# Nanobody mutations against a Sphaerisporangium monooxygenase family protein

The target is an antibiotic biosynthesis monooxygenase family protein from Sphaerisporangium.

Target sequence: MLAYINTFVIKGDDRVFEELMAAHEEYLRTQPGFGGFELNRSDTRPGEYVNIVQWSDEDSHARLRSTKTFQVQVTNMLGIADVSCSEVVVAGADADVQSSAQSV

Starting nanobody, numbered sequentially along the chain: QVQLQESGGGLVQPGGSLRLSCAASGSSFTVLLMGWYRQTPGNQRELVATINSEGTANYADSLKGRFTISRENAENTVYLQMNSLKPEDTAIYYCKYIVRDRNGWVLAYWGQGTQVTVSS

This is the structural model for those sequences.
């Protein structure tokens, strides 16, 4: 199980970001290998969100990335937000950080 | 990798105009979105405008038609035409490209920023 962890800093409207992320979650839940979704808004840093999405393996995430819907949704989110931190965590392995890519 | 080169900033009088440009170079990427953002000291970087690969533009609500984003289709270049400039438009302006790489990752790249100063 892989966890994809992204910290978003909003450069536009927080409500628009939350709407985009809700539609993104709905799409992800339909995709093979989906394992879980969390979005946590910072109580102390307005406009900061931590998103955690779980996938069964890297191949399932690669299939997701090949879809047009994923590309459009991520493009729209990155148009109004920055990713200040990006991590991939491998469950049950000693690989806490595998990438600094700015992707969801 | 993608490299961004911004130009067109500088000092201008109130009511004046500037045109910012940002060109992307590199290999193995497809441009999905281009945009302009600005930052004043002590504040977060804020959205100014974006333009997608189809030429559809979006603007921050606070910009009342004074700024126009445009693109050159063949050259991976984005422009920001800024008219009727006011002292409150003084900021560092950054371009941002959102690209898809050969492996399907959607990535964001930032320019280094160009200073725009509106002062009499």
């Amino acid at each position: 199980m892989l966890a994809y962890i992204n910290t978003f800093v909003i450069k536009g409207d927080d409500r628009v970001f939350e709407e985009l992320m809700a539609a993104h979650e709905e799409y992800l839940r339909t995709q093979p290998g989906f394992g879980g979704f969390e979005l946590n808004r910072s109580d102390t840093r307005p406009g900061e969100y931590v998103n955690i999405v779980q996938w069964s393996d890297e191949d399932s995430h690669a299939r997701l990335r090949s879809t047009k819907t994923f590309q459009v949704q991520v493009t729209n989110m990155l148009g109004i937000a920055d990713v200040s931190c990006s991590e991939v965590v491998v469950a049950g392995a000693d690989a806490d950080v595998q990438s600094s890519a700015q992707s969801v | 990798q993608v490299q961004l080169q911004e130009s067109g900033g500088g000092l201008v009088q109130p009511g004046g105009s500037l045109r910012l440009s940002c060109a992307a170079s590199g290999s193995s990427f497809t441009v999905l979105l281009m945009g302009w953002y600005r930052q004043t000291p002590g504040n977060q970087r804020e959205l100014v405008a974006t333009i997608n690969s189809e030429g559809t533009a979006n603007y921050a609500d606070s910009l009342k038609g004074r700024f126009t984003i445009s693109r050159e289709n063949a050259e991976n270049t984005v422009y920001l035409q800024m008219n009727s400039l006011k002292p409150e438009d003084t900021a560092i302006y950054y371009c941002k490209y959102i690209v898809r790489d050969r492996n399907g990752w959607v990535l964001a790249y930032w320019g280094q920023g160009t200073q725009v100063t509106v002062s009499s």

All structures and binding outcomes here come from computation, and none has been measured.

## p.Asn103Trp and p.Trp105Gln

The starting nanobody is our first template, the best design so far, against which a variant is judged. In its CDR3, Asn103 hydrogen-bonds through its backbone to target Arg65, while Trp105 lies against target Tyr4, His61 and Arg65. With both mutations, the variant ranks lower and cannot be placed reliably. Losing the broad indole surface at 105 is a plausible cause, though the new bulk at 103 could also contribute.

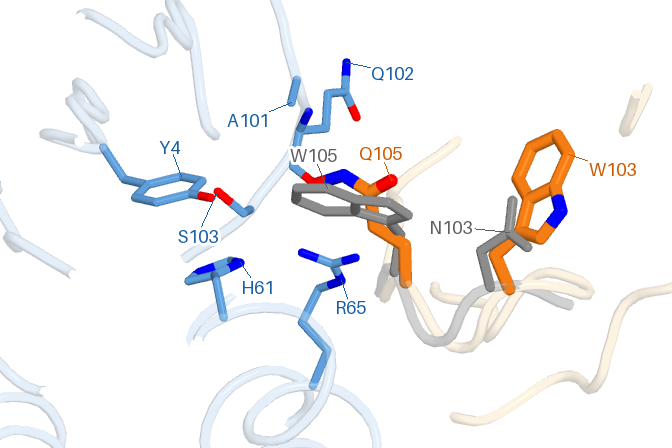
Mutations p.Asn103Trp and p.Trp105Gln near target Tyr4, His61 and Arg65, with old side chains gray, new ones orange and target residues blue. Here and below, any dashes link polar atoms that lie close in one sampled model; the text follows the consensus of the predictions, so the two can differ.

## p.Asn103Tyr and p.Ala108Met

Asn103, with its backbone bond to target Arg65, now becomes tyrosine, and Ala108, which only grazes target Leu78, becomes methionine. The pair is predicted to diminish binding. No dependable complex emerges, so we cannot tell which larger side chain is responsible.

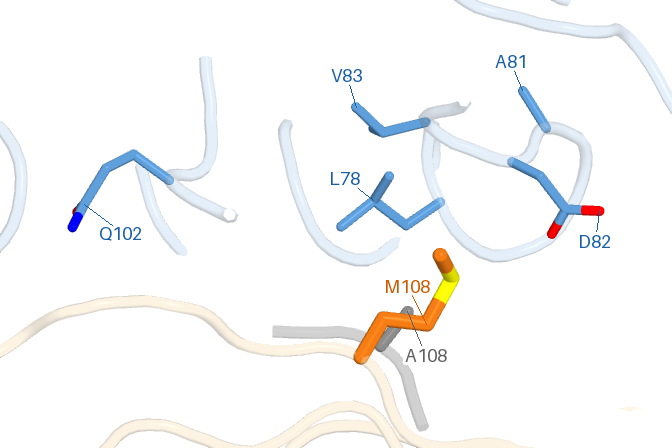
Mutation p.Ala108Met near target Leu78, Asp82 and Val83.

## p.Leu32Ile and p.Leu107Val

Leu32 in CDR1 rests on target Gln71, and Leu107 in CDR3 brushes target Gln102. The double variant ranks lower, with an uncertain binding mode. Both mutations introduce beta branching, which might disturb the loops, but their effects cannot be separated.

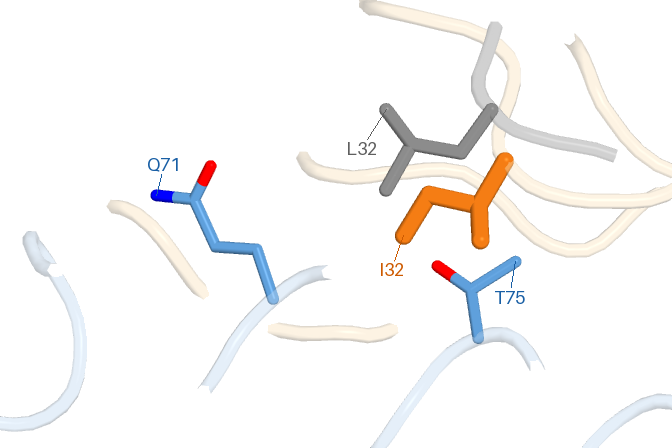
Mutation p.Leu32Ile beside target Gln71 and Thr75.

## p.Thr50Asp

Thr50 in CDR2 has no consistent partner on the target. Aspartate here is predicted to diminish binding and leaves the docking unresolved. No lost contact accounts for this; perhaps a charge is poorly tolerated on this face of the nanobody.

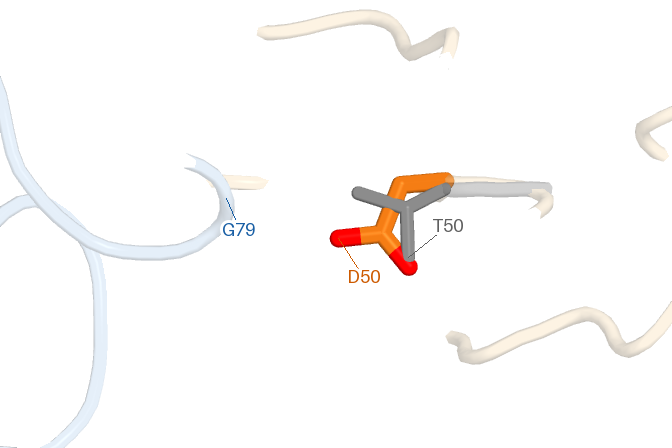
Mutation p.Thr50Asp, overlaid on the template's pose, near target Gly79.

## p.Ile98Leu

Ile98 in CDR3 sits against Thr75 and Leu78 on a target helix. Its isomer leucine ranks lower and yields no trustworthy pose. Since hydrophobicity hardly changes, the position of the branch probably matters.

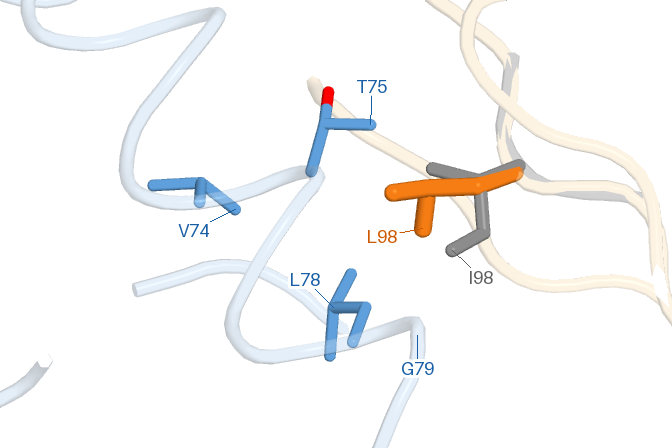
Mutation p.Ile98Leu, overlaid on the template's pose, with target Thr75 and Leu78.

## p.Gly104Asp

Gly104 makes only glancing contact with target Arg65. Aspartate is predicted to boost binding greatly, and this variant becomes the template. Asp104 packs against target Arg65 and Ser66. Elsewhere, nanobody Gln44 meets target Lys11, while Leu32 lets go of target Gln71. A carboxylate should suit the arginine's positive charge, although no salt bridge is modelled, and replacing glycine may also steady the loop.

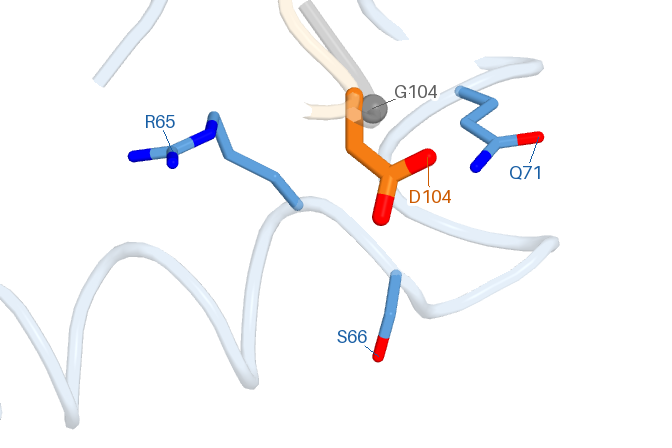
Mutation p.Gly104Asp beside target Arg65 and Ser66.

## p.Asp104Arg and p.Trp105Lys

Asp104 lies on target Arg65 and Ser66, and Trp105 covers target Tyr4, His61, Arg65 and Gln102. Making both basic gives a variant that ranks far lower and has no settled orientation. Repulsion from Arg65 and loss of aromatic packing are both likely, in unknown proportions.

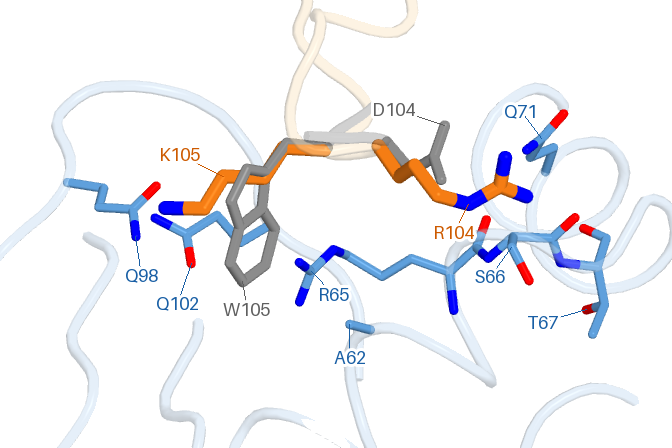
Mutations p.Asp104Arg and p.Trp105Lys, overlaid on the template's pose, near target Arg65, Ser66 and Gln102.

## p.Ser53Asp and p.Val106Ile

Ser53 in CDR2 makes no lasting target contact, whereas Val106 touches target Gln71 and Val74. Together the mutations are predicted to boost binding, and both enter the template. Ile106 keeps those partners and also reaches target Phe70. Asp53 stays unengaged, and nanobody Gln44 leaves target Lys11. Better filling of a hydrophobic patch is an attractive explanation, but neither mutation is tested alone.

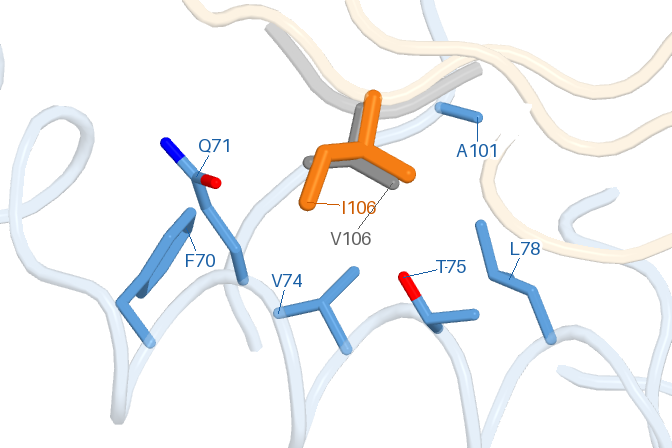
Mutation p.Val106Ile against target Phe70, Gln71 and Val74.

## p.Lys96Asn and p.Ile106Tyr

Lys96 hydrogen-bonds to the backbone of target Leu78 and Ala81 and forms a salt bridge with target Asp82. Ile106 nestles against target Phe70, Gln71 and Val74. This variant ranks far lower, without a credible pose. Asparagine lacks lysine's reach and charge, and tyrosine may overfill the patch, so either could be to blame.

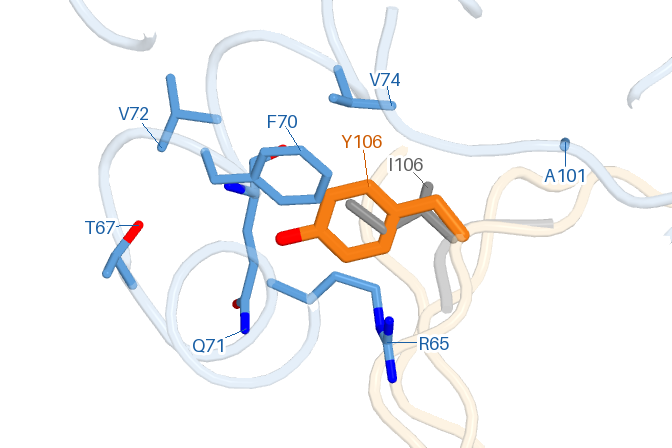
Mutation p.Ile106Tyr, overlaid on the template's pose, near target Phe70, Gln71 and Val74.

## p.Ile98Val

Ile98, still on target Thr75 and Leu78, is shortened by one carbon. Predicted binding is essentially unchanged, and the template keeps isoleucine. Val98 holds both contacts. Set beside the leucine variant, this suggests that beta branching counts for more than length here.

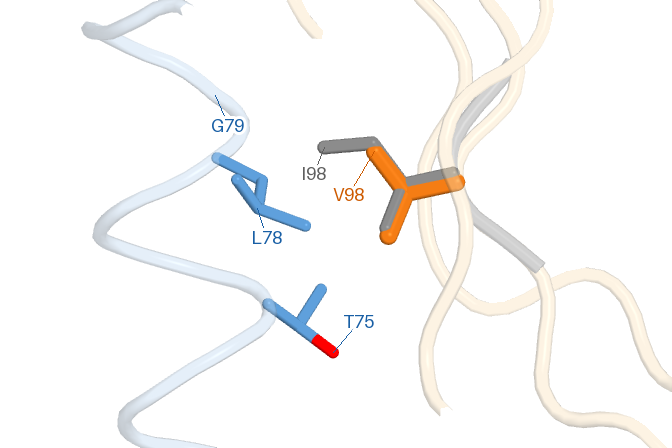
Mutation p.Ile98Val against target Thr75 and Leu78.

## p.Arg100Asn

In the current template, Arg100 in CDR3 hydrogen-bonds to target Gln71. The asparagine variant ranks lower. Asn100 only skims Gln71, presumably because its side chain is too short to make the bond.

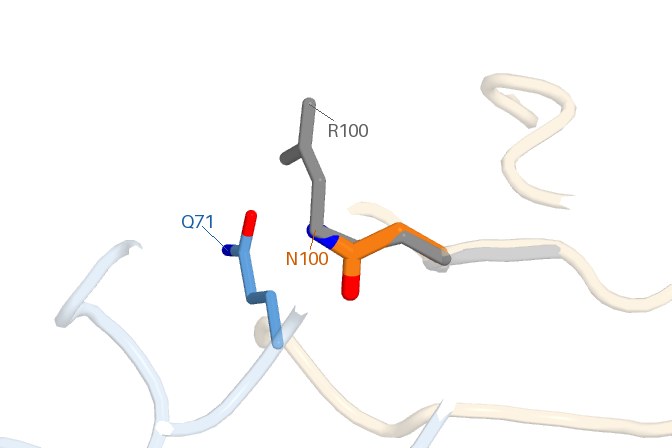
Mutation p.Arg100Asn near target Gln71.

## p.Leu107Ile

Leu107 now lightly touches target Ala101. With isoleucine the variant ranks about level, so leucine stays. The faint contact persists, as expected for a peripheral position. Nanobody Arg100 loses its bond to target Gln71 without evident cost, so that bond may not fully explain the previous result.

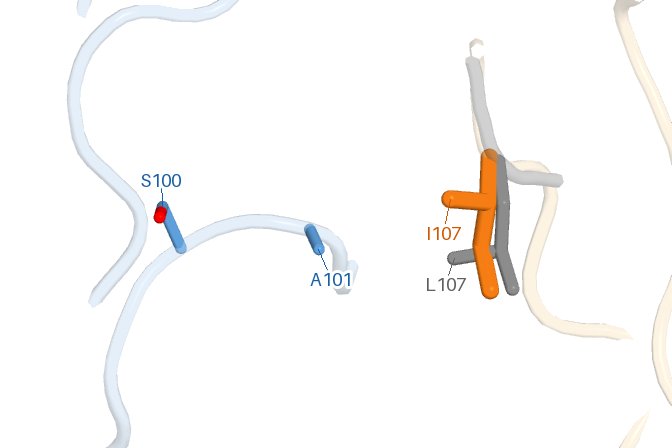
Mutation p.Leu107Ile near target Ser100 and Ala101.

## p.Lys96Met

Here Lys96 changes alone, from a residue that engages target Asp82 and the backbone of Leu78 and Ala81. Methionine is predicted to diminish binding sharply. Met96 retains only a slight touch on Leu78, and nanobody Trp110 comes away from Asp82. Methionine has a similar length, so the ammonium group seems to be what counts. It can donate hydrogen bonds to carbonyls at the end of the helix while offsetting the nearby acid.

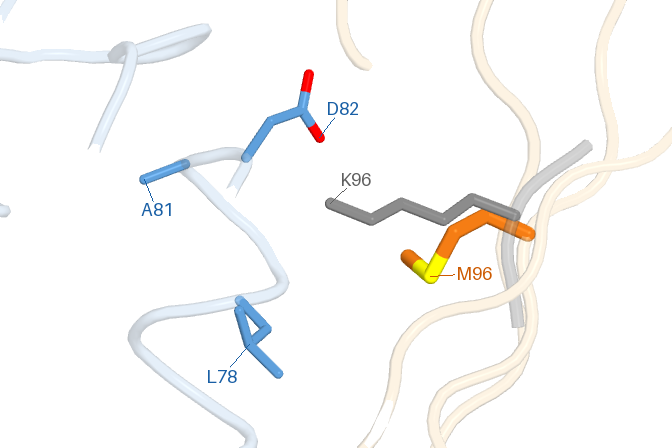
Mutation p.Lys96Met near target Leu78, Ala81 and Asp82.

## p.Ala108Gln

Ala108 has no persistent target contact in this template. Glutamine ranks higher and is carried forward. Gln108 lies against target Asp82 and hydrogen-bonds both to it and to the backbone of target Val83, while nanobody Trp105 gives up target Gln102. The longer side chain apparently brings an amide within reach of polar groups on this strand.

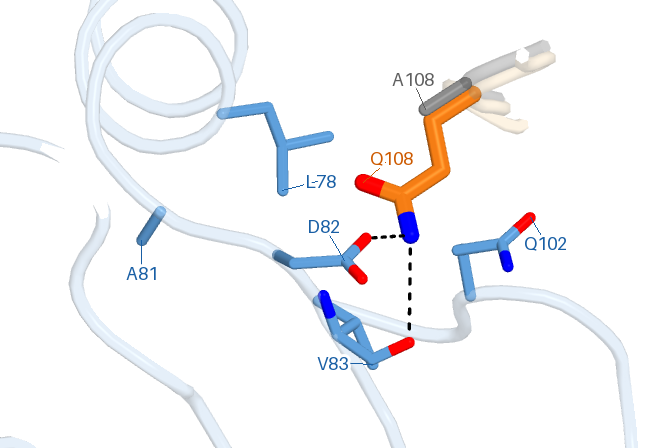
Mutation p.Ala108Gln beside target Asp82 and Val83.

## p.Leu33Phe and p.Asn103Tyr

Leu33 in CDR1 leans on target Thr75, and Asn103 still makes its backbone bond to target Arg65. The two aromatic substitutions are predicted to diminish binding substantially. Yet Phe33 touches both Thr75 and Gly79 of the target, and Tyr103 preserves the backbone bond, so the contacts do not explain the drop. Every variant with an aromatic at 103 has ranked lower, but always with a second mutation present.

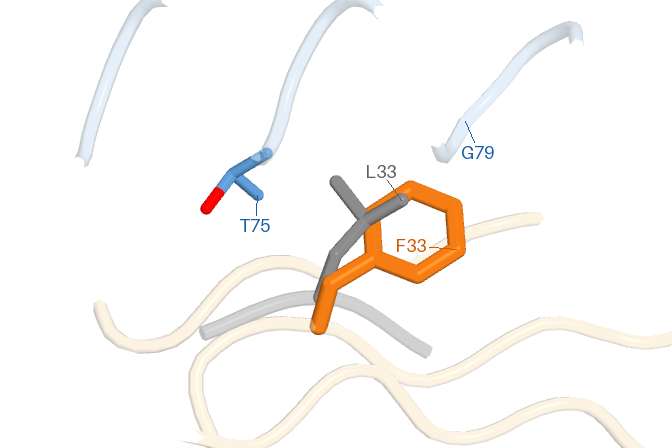
Mutation p.Leu33Phe against target Thr75 and Gly79.

## p.Ile106Trp

Ile106 occupies the patch formed by target Phe70, Gln71 and Val74. Tryptophan ranks far lower, and its complex cannot be modelled with confidence. The indole is probably too large for a site that accommodates valine and isoleucine, which also fits the earlier tyrosine variant.

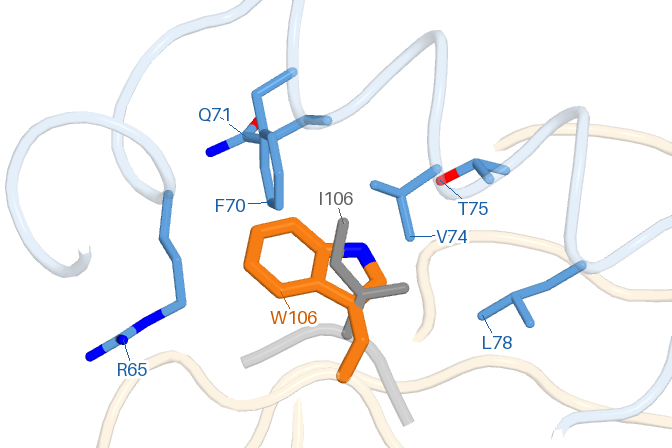
Mutation p.Ile106Trp near target Phe70, Gln71 and Val74.

## What this target wants from a binder

The best design carries p.Ser53Asp, p.Gly104Asp, p.Val106Ile and p.Ala108Gln. It ranks far higher than the starting nanobody, and its interface is predicted with confidence.

Final sequence: QVQLQESGGGLVQPGGSLRLSCAASGSSFTVLLMGWYRQTPGNQRELVATINDEGTANYADSLKGRFTISRENAENTVYLQMNSLKPEDTAIYYCKYIVRDRNDWILQYWGQGTQVTVSS

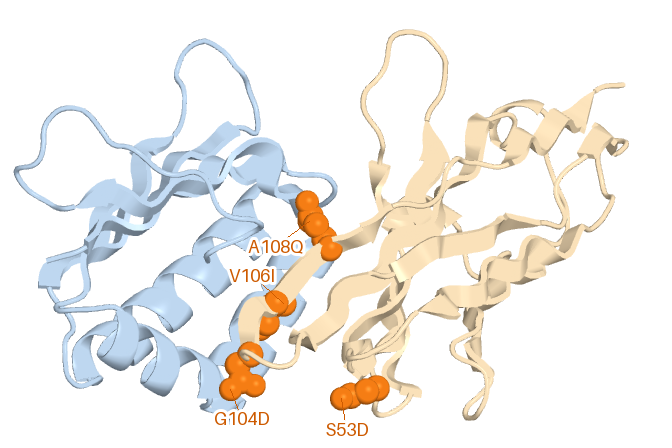
The final complex, with the target pale blue, the nanobody pale orange and the side chains that differ from the start as orange spheres.

The predictions favor a CDR3 that matches several neighboring surfaces. Around target Arg65, they favor aspartate at nanobody position 104, the largest single gain, next to Trp105, which also covers target His61. Asn103 adds a backbone bond to Arg65.

Along the target helix from Phe70 to Leu78, they favor compact, beta-branched side chains: isoleucine or valine at nanobody position 98, and isoleucine at 106, though its edge over valine is not isolated. Nanobody Leu32 and Leu33 add packing there, and Arg100 reaches target Gln71.

Where that helix leads into a strand, they favor hydrogen-bonding groups. Nanobody Lys96 engages the backbone of target Leu78 and Ala81, although its salt bridge is absent from the final model, and Gln108 bonds to target Asp82 and Val83. The framework contributes too, with Trp110 on target Asp82, and Tyr37, Arg45 and Leu47 around target Lys11.

In the nanobody, the predictions argue against losing the charge at 96, bulky aromatics at 106, leucine at 98, asparagine at 100 and aspartate at 50. Basic residues at 104 and 105, replacement of Trp105 generally, and aromatics at 33 or 103 also look unfavorable, though that evidence comes only from paired mutations.